Scientist: The target is Terminase, with this sequence: MERKSELLEQLPDDATRSMMEPLIDDIVFLEEMLHNLRKLPFIRISDKDPNRQKATPAAKQYKEMLQQYNNSMKVLRSAMNKNDDGDDSELRKWFKNRAA

The starting minibinder is: SPELEQKIDALAISIRGAVRLVVLLAQNPDLSPAVDAATIARIRQLQDELAELEKLIRASDVDPDKRAKFLAEVRRLQRQLREAIEAVRRRSQ

Modelled complex:
Amino acid sequence: MERKSELLEQLPDDATRSMMEPLIDDIVFLEEMLHNLRKLPFIRISDKDPNRQKATPAAKQYKEMLQQYNNSMKVLRSAMNKNDDGDDSELRKWFKNRAA
Amino acid sequence: SPELEQKIDALAISIRGAVRLVVLLAQNPDLSPAVDAATIARIRQLQDELAELEKLIRASDVDPDKRAKFLAEVRRLQRQLREAIEAVRRRSQ
Repeated sequence: MERKSELLEQLPDDATRSMMEPLIDDIVFLEEMLHNLRKLPFIRISDKDPNRQKATPAAKQYKEMLQQYNNSMKVLRSAMNKNDDGDDSELRKWFKNRAA
Repeated sequence: SPELEQKIDALAISIRGAVRLVVLLAQNPDLSPAVDAATIARIRQLQDELAELEKLIRASDVDPDKRAKFLAEVRRLQRQLREAIEAVRRRSQ
């Protein structure tokens, strides 16, 4: 089963699916990348001092992508639980935050 | 049409954020072949999304100065994606 289809099916209607599709594309990509990055070493020995440990590039990238994943999932969960009186303020926040 | 302009702006913001992430991944040579493959696939998807955004901008009735700014943004993002995919491909030899 494709992960994108699983997420889209949980949304209440076709209009919401169309609106949220770019967010879901991001979520699917973020999940794949988080899965792959966490298999890499997160700690390395410093080139300058063998007794020092440093974060790897994978660890730094993982941290940033996890933050974006958590934010995106909050927006998606809001859209999945939306009722007829629903507040879409998380979606507005998500678009605003991506503008940097 | 203010509604169409809002849609274009929202989509552009979303694509800009996604492009920033793949650019960061492309600059990082210490990642795995699996990460590189996923990055290339995402870049191609974003290239398609930018092409669709360009079609929306060109079909819109937004004022010409705003349209020119939107198209300039699309061109910058396309350039970044081309550079990113080339960088990933070079290190995958």

Every structure and binding outcome here comes from computer modeling, with nothing measured. What does R20M do in the binder's first helix?

Colleague: It is predicted to diminish binding sharply. Arg20 forms a salt bridge with the target's Glu64, which uncharged methionine cannot do, and the candidate has no reliable bound pose. The starting design remains the baseline.

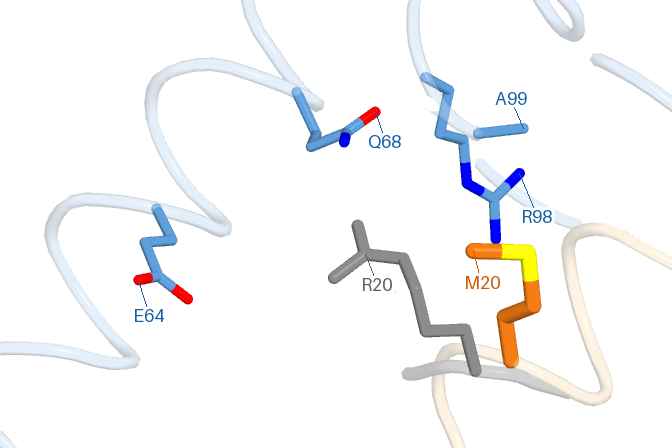
R20M, with the old side chain gray, the new one orange, and target Glu64, Gln68, Arg98 and Ala99 blue. The close-ups each come from a single predicted structure, whose polar contacts are dashed; the text goes by what most predictions agree on, which may be fewer bonds.

Scientist: What about S32Y, in the loop after that helix?

Colleague: Predicted binding is greatly diminished. Ser32 rests against the target's Leu40, whereas the tyrosine version cannot be placed with confidence. A large ring may be hard to accommodate in this loop.

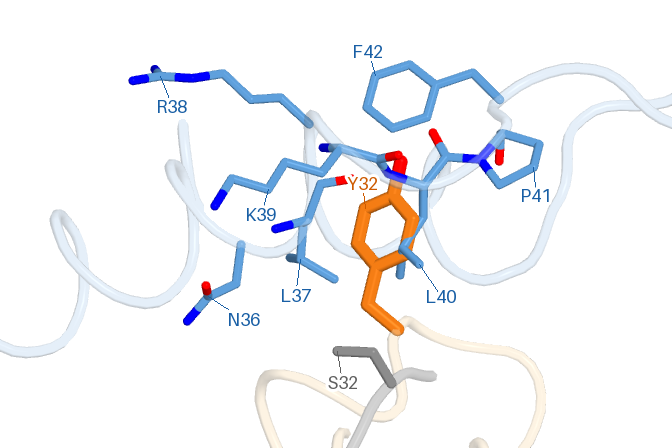
S32Y laid onto the earlier pose, near target Asn36, Leu37 and Leu40.

Scientist: And V35Q, in the second helix?

Colleague: That replacement is expected to diminish binding severely. Val35 sits against the target's Met33, Asn36 and Leu37. Glutamine leaves the pose uncertain, perhaps because its longer, polar side chain suits this largely hydrophobic patch poorly.

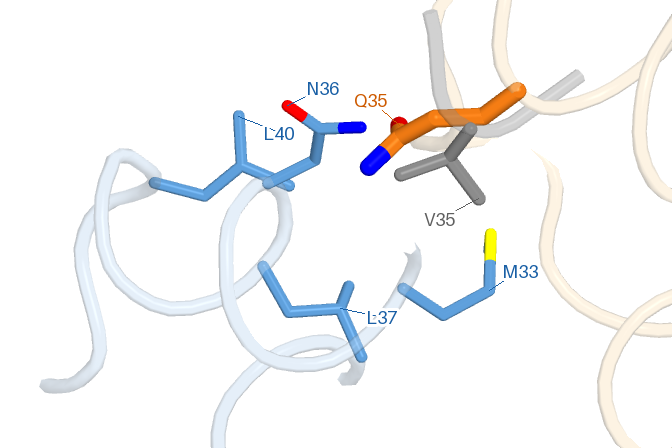
V35Q with target Met33, Asn36, Leu37 and Leu40.

Scientist: How does R20H fare in the first helix?

Colleague: It diminishes predicted binding, and no dependable pose emerges. Histidine is shorter than arginine and mostly neutral, so it probably cannot reproduce the salt bridge to the target's Glu64. Together with the methionine result, this suggests that a positive charge with long reach matters here.

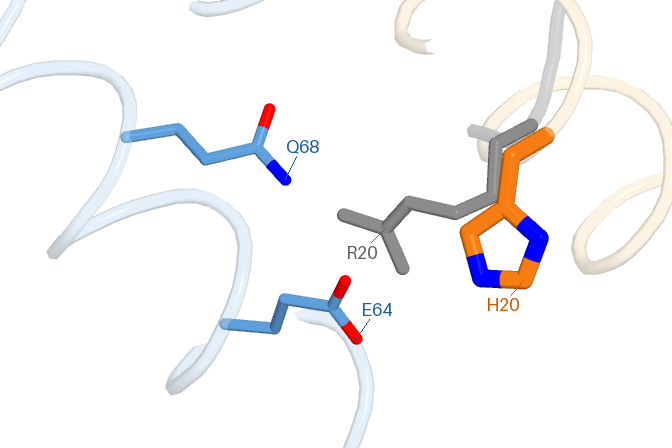
R20H beside target Glu64 and Gln68.

Scientist: What happens with S14Y, earlier in that helix?

Colleague: Binding is predicted to diminish. Ser14 touches the target's Trp94 and has a backbone hydrogen bond with its Arg98. Tyrosine might crowd that space, though the modeled complex is too uncertain to show it.

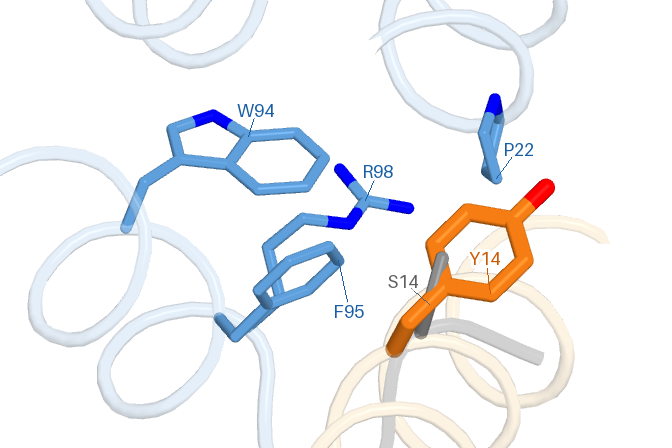
S14Y among target Pro22, Trp94, Phe95 and Arg98.

Scientist: And S32I, in the loop?

Colleague: It is predicted to diminish binding substantially. Isoleucine might seem a natural partner for the target's Leu40, which serine touches, yet the candidate finds no convincing placement. Both replacements here are larger and more hydrophobic than serine, so the loop may need a small or polar residue.

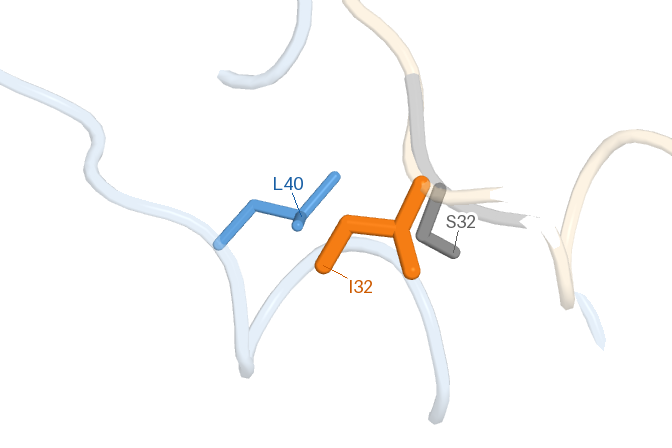
S32I laid onto the earlier pose, beside target Leu40.

Scientist: What does L21H do in the first helix?

Colleague: Modeled binding diminishes steeply. Leu21 lies against the target's Gln68, but the histidine version has no trustworthy pose. A flat, polar ring may be a poor substitute for an aliphatic side chain here.

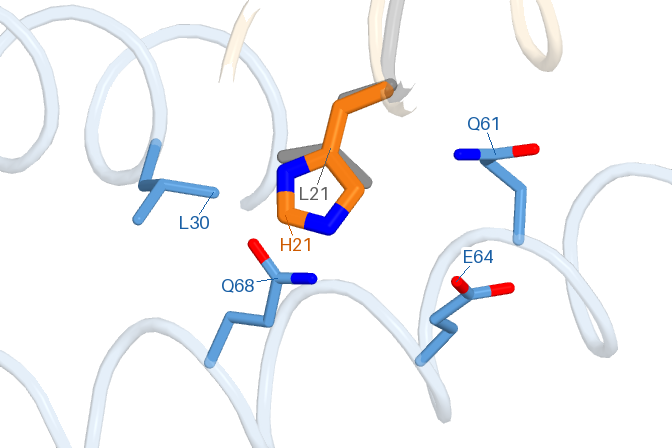
L21H laid onto the earlier pose, with target Leu30, Gln61, Glu64 and Gln68.

Scientist: How about S14V, in the same helix?

Colleague: It is predicted to boost binding and becomes the baseline. Valine trades serine's contacts with target Trp94 and Arg98 for packing against target Pro22. The binder's Leu11 also meets that proline, and its Lys7 hydrogen bonds to target Ser18. Farther along, binder Ser32 and Val35 lose touch with target Leu40 and Leu37, respectively. Given the tyrosine result, the site seems to favor a hydrophobic group that stays compact.

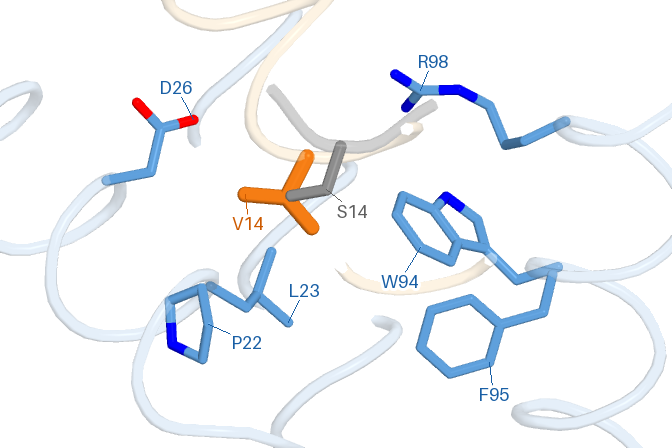
S14V with target Pro22, Leu23, Trp94 and Arg98.

Scientist: On that baseline, what does the neighboring I13V do?

Colleague: It greatly diminishes predicted binding. Ile13 reaches the target's Phe95, Arg98 and Ala99, while valine, one carbon smaller, holds no consistent contact. The pose shifts, and binder Lys7 loses its hydrogen bond to target Ser18. Side-chain reach appears to matter at this position.

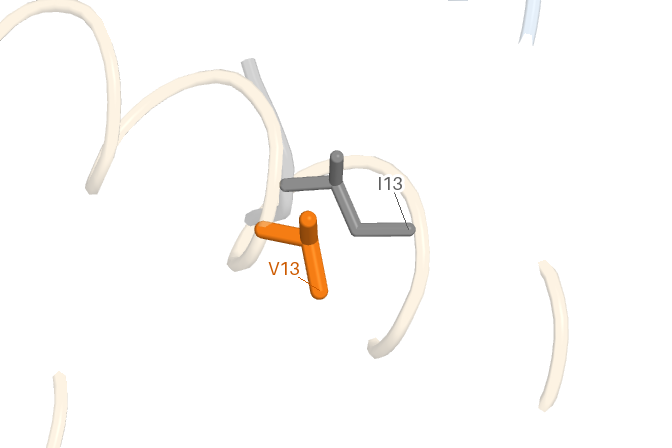
I13V with the old binder laid onto the new pose and no target residue close enough to draw.

Scientist: What about A34L, in the second helix?

Colleague: Binding is expected to diminish sharply. Ala34 only grazes the target's Asn36, and with leucine the binder's placement becomes doubtful. That light contact offers little explanation.

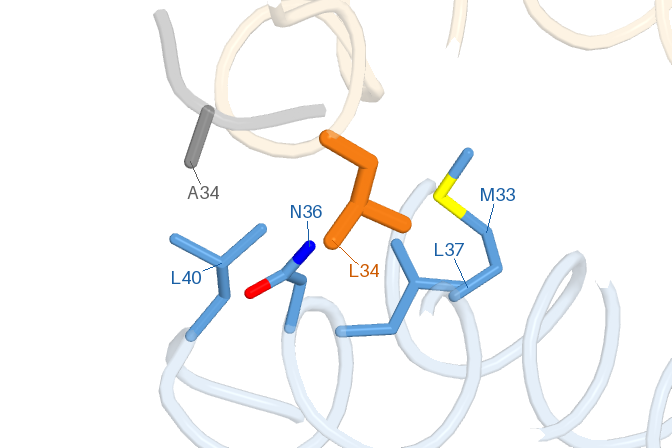
A34L laid onto the earlier pose, near target Met33, Asn36, Leu37 and Leu40.

Scientist: And A34S, at the same position?

Colleague: This too is predicted to diminish binding greatly. Serine brushes target Asn36 just as alanine does. Elsewhere, binder Val14 picks up target Phe95 and binder Ile13 loses target Arg98, which hardly explains so large an effect. Since both leucine and serine fare poorly, alanine's combination of small size and helix preference may be what counts.

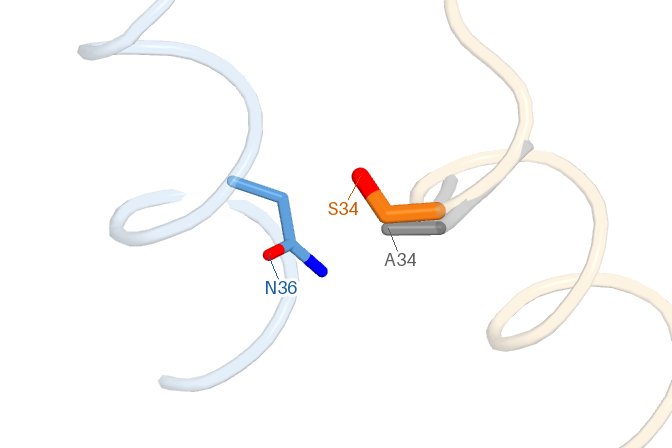
A34S next to target Asn36.

Scientist: How does A10F fare in the first helix?

Colleague: It boosts predicted binding and joins S14V in the baseline. Alanine touches only the target's Phe95, whereas phenylalanine also reaches its Met19, Met20, Val75 and Trp94. Binder Arg42 gains packing against target Asp26 as well. The ring probably fills a hydrophobic pocket well enough to outweigh the losses: binder Ile13 leaves target Ala99, and the hydrogen bonds from binder Lys7 and Asn28 to target Ser18 and Gln61 disappear.

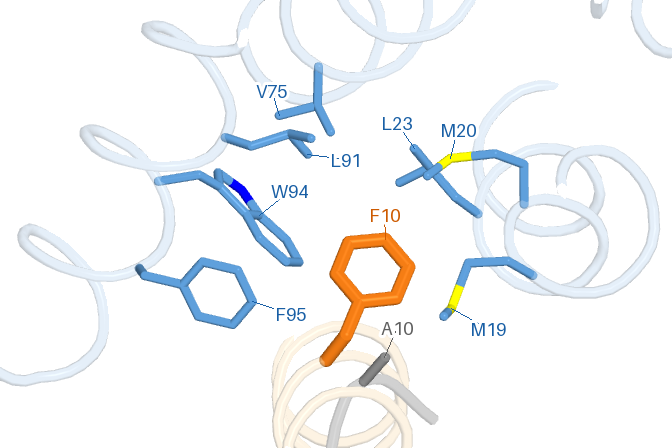
A10F among target Met19, Met20, Val75, Trp94 and Phe95.

Scientist: What happens with I13Q, one turn along?

Colleague: Predicted binding is essentially unchanged, so the baseline keeps isoleucine. Ile13 now leans on the target's Trp94, Phe95 and Arg98. Glutamine retains the aromatic partners and makes a backbone hydrogen bond with the arginine. Length may matter more than strict hydrophobicity, although the valine comparison comes from a baseline without Phe10.

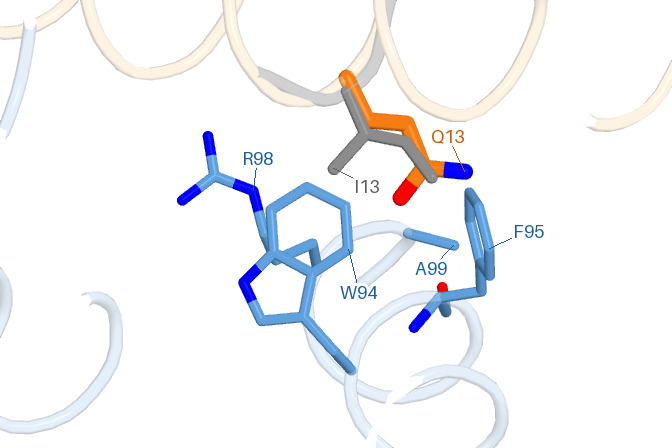
I13Q with target Trp94, Phe95, Arg98 and Ala99.

Scientist: And V22A, farther down the first helix?

Colleague: Modeled binding stays about level, and valine is retained. Alanine gives up Val22's contact with target Phe29, while binder Leu21 meets target Glu64 and binder Asn28 regains its hydrogen bond to target Gln61. Either those gains compensate or the lost contact contributes little.

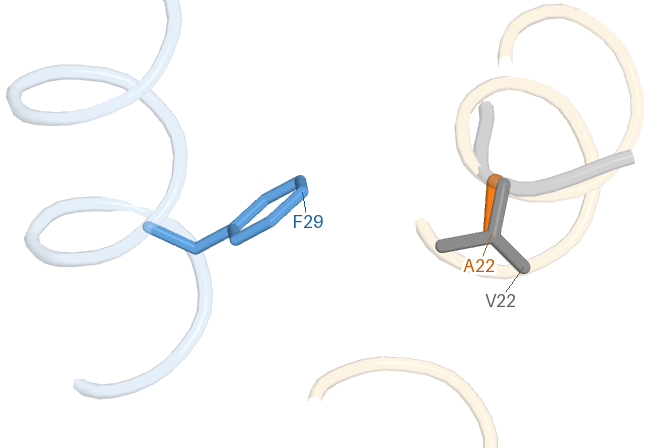
V22A beside target Phe29.

Scientist: What does L21V do next door?

Colleague: It is predicted to boost binding and is carried forward with S14V+A10F. Where leucine lies against target Gln68, valine nestles against target Phe29, Leu30 and Met65, plausibly a better match for a nonpolar side chain. The binder's Phe10 adds target Leu91, its Leu24 meets target Glu64, and its Gly17 forms a backbone hydrogen bond with target Gln68. In exchange, binder Leu25, Arg42 and Gln45 lose packing against target Gln61, Asp26 and Asp25, respectively.

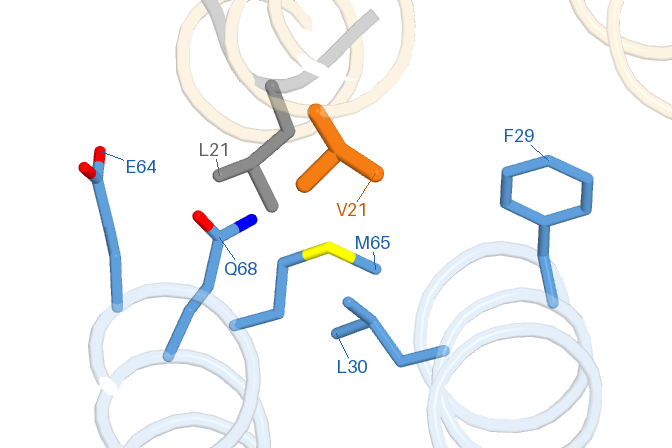
L21V with target Phe29, Leu30, Glu64, Met65 and Gln68.

Scientist: How about T39R, in the second helix?

Colleague: Expected binding diminishes severely. Thr39 skims the target's Phe29 and Met33, while arginine finds no lasting partner, and binder Phe10 loses contact with target Leu23. A long, charged side chain may be unwelcome beside this hydrophobic surface, though the contacts leave the size of the drop unexplained.

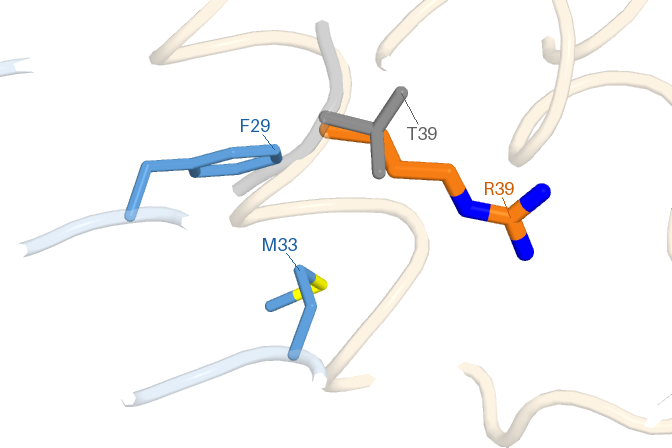
T39R near target Phe29 and Met33.

Scientist: And L25I, in the first helix?

Colleague: It makes little difference to predicted binding, so leucine stays. Both isomers touch the target's Met33 and Met65, with isoleucine exchanging target Phe29 for Leu37. Binder Leu24, Asp30 and Leu31 also gain contact with target Gln61, Leu40 and Asn36, respectively. Extra contacts do not necessarily improve the prediction.

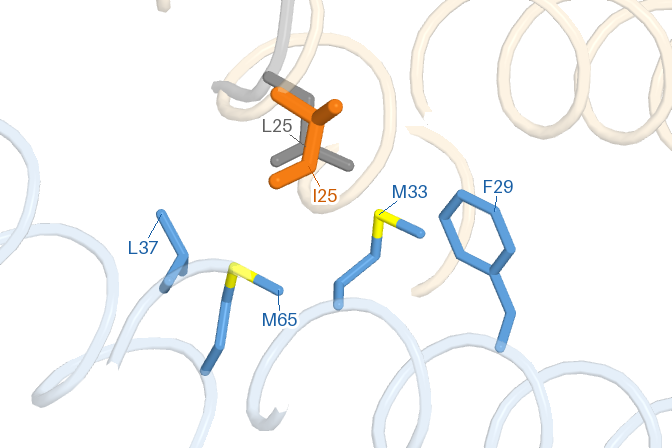
L25I with target Phe29, Met33, Leu37 and Met65.

Scientist: Which design comes out best overall?

Colleague: The one carrying A10F+S14V+L21V. Together these replacements are predicted to boost binding greatly over the start, with a confidently modeled interface.

Its sequence is: SPELEQKIDFLAIVIRGAVRVVVLLAQNPDLSPAVDAATIARIRQLQDELAELEKLIRASDVDPDKRAKFLAEVRRLQRQLREAIEAVRRRSQ

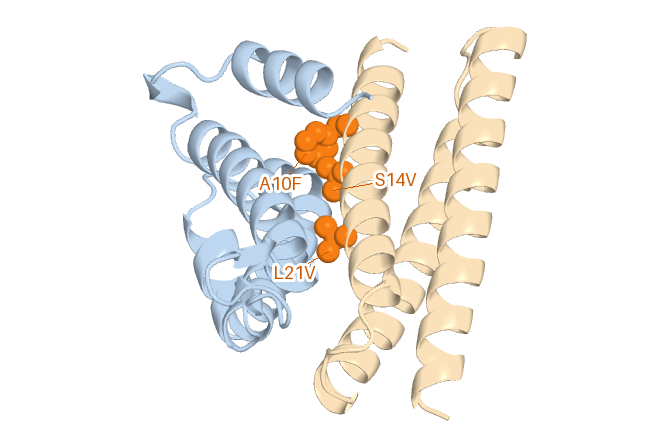
The final complex, with the target pale blue, the binder pale orange and side chains that differ from the start as orange spheres.

Scientist: So what does this target want from a binder?

Colleague: The predictions favor a first helix with hydrophobic side chains sized to each site. Position 10 suits an aromatic ring, lodged among the target's Met19, Met20, Leu23, Leu91, Trp94 and Phe95. Positions 14 and 21 suit compact valines, the former against target Pro22, Leu23 and Trp94, the latter against target Phe29, Leu30 and Met65. Position 13 appears to need the reach of isoleucine or glutamine. There is latitude at 25, which accepts leucine or isoleucine, and at 22, which tolerates alanine.

Around that core, the predictions favor keeping binder Arg20 paired with target Glu64, and binder Val35 against target Met33 and Asn36. Binder Arg42 also forms a modeled salt bridge with target Asp26, although no candidate tests its importance.

On the binder, they argue against removing the charge at 20, shortening 13, placing histidine at 21 or glutamine at 35, and introducing large side chains at 14, 32 or 39. Ala34 also looks best left alone, even though it scarcely meets the target.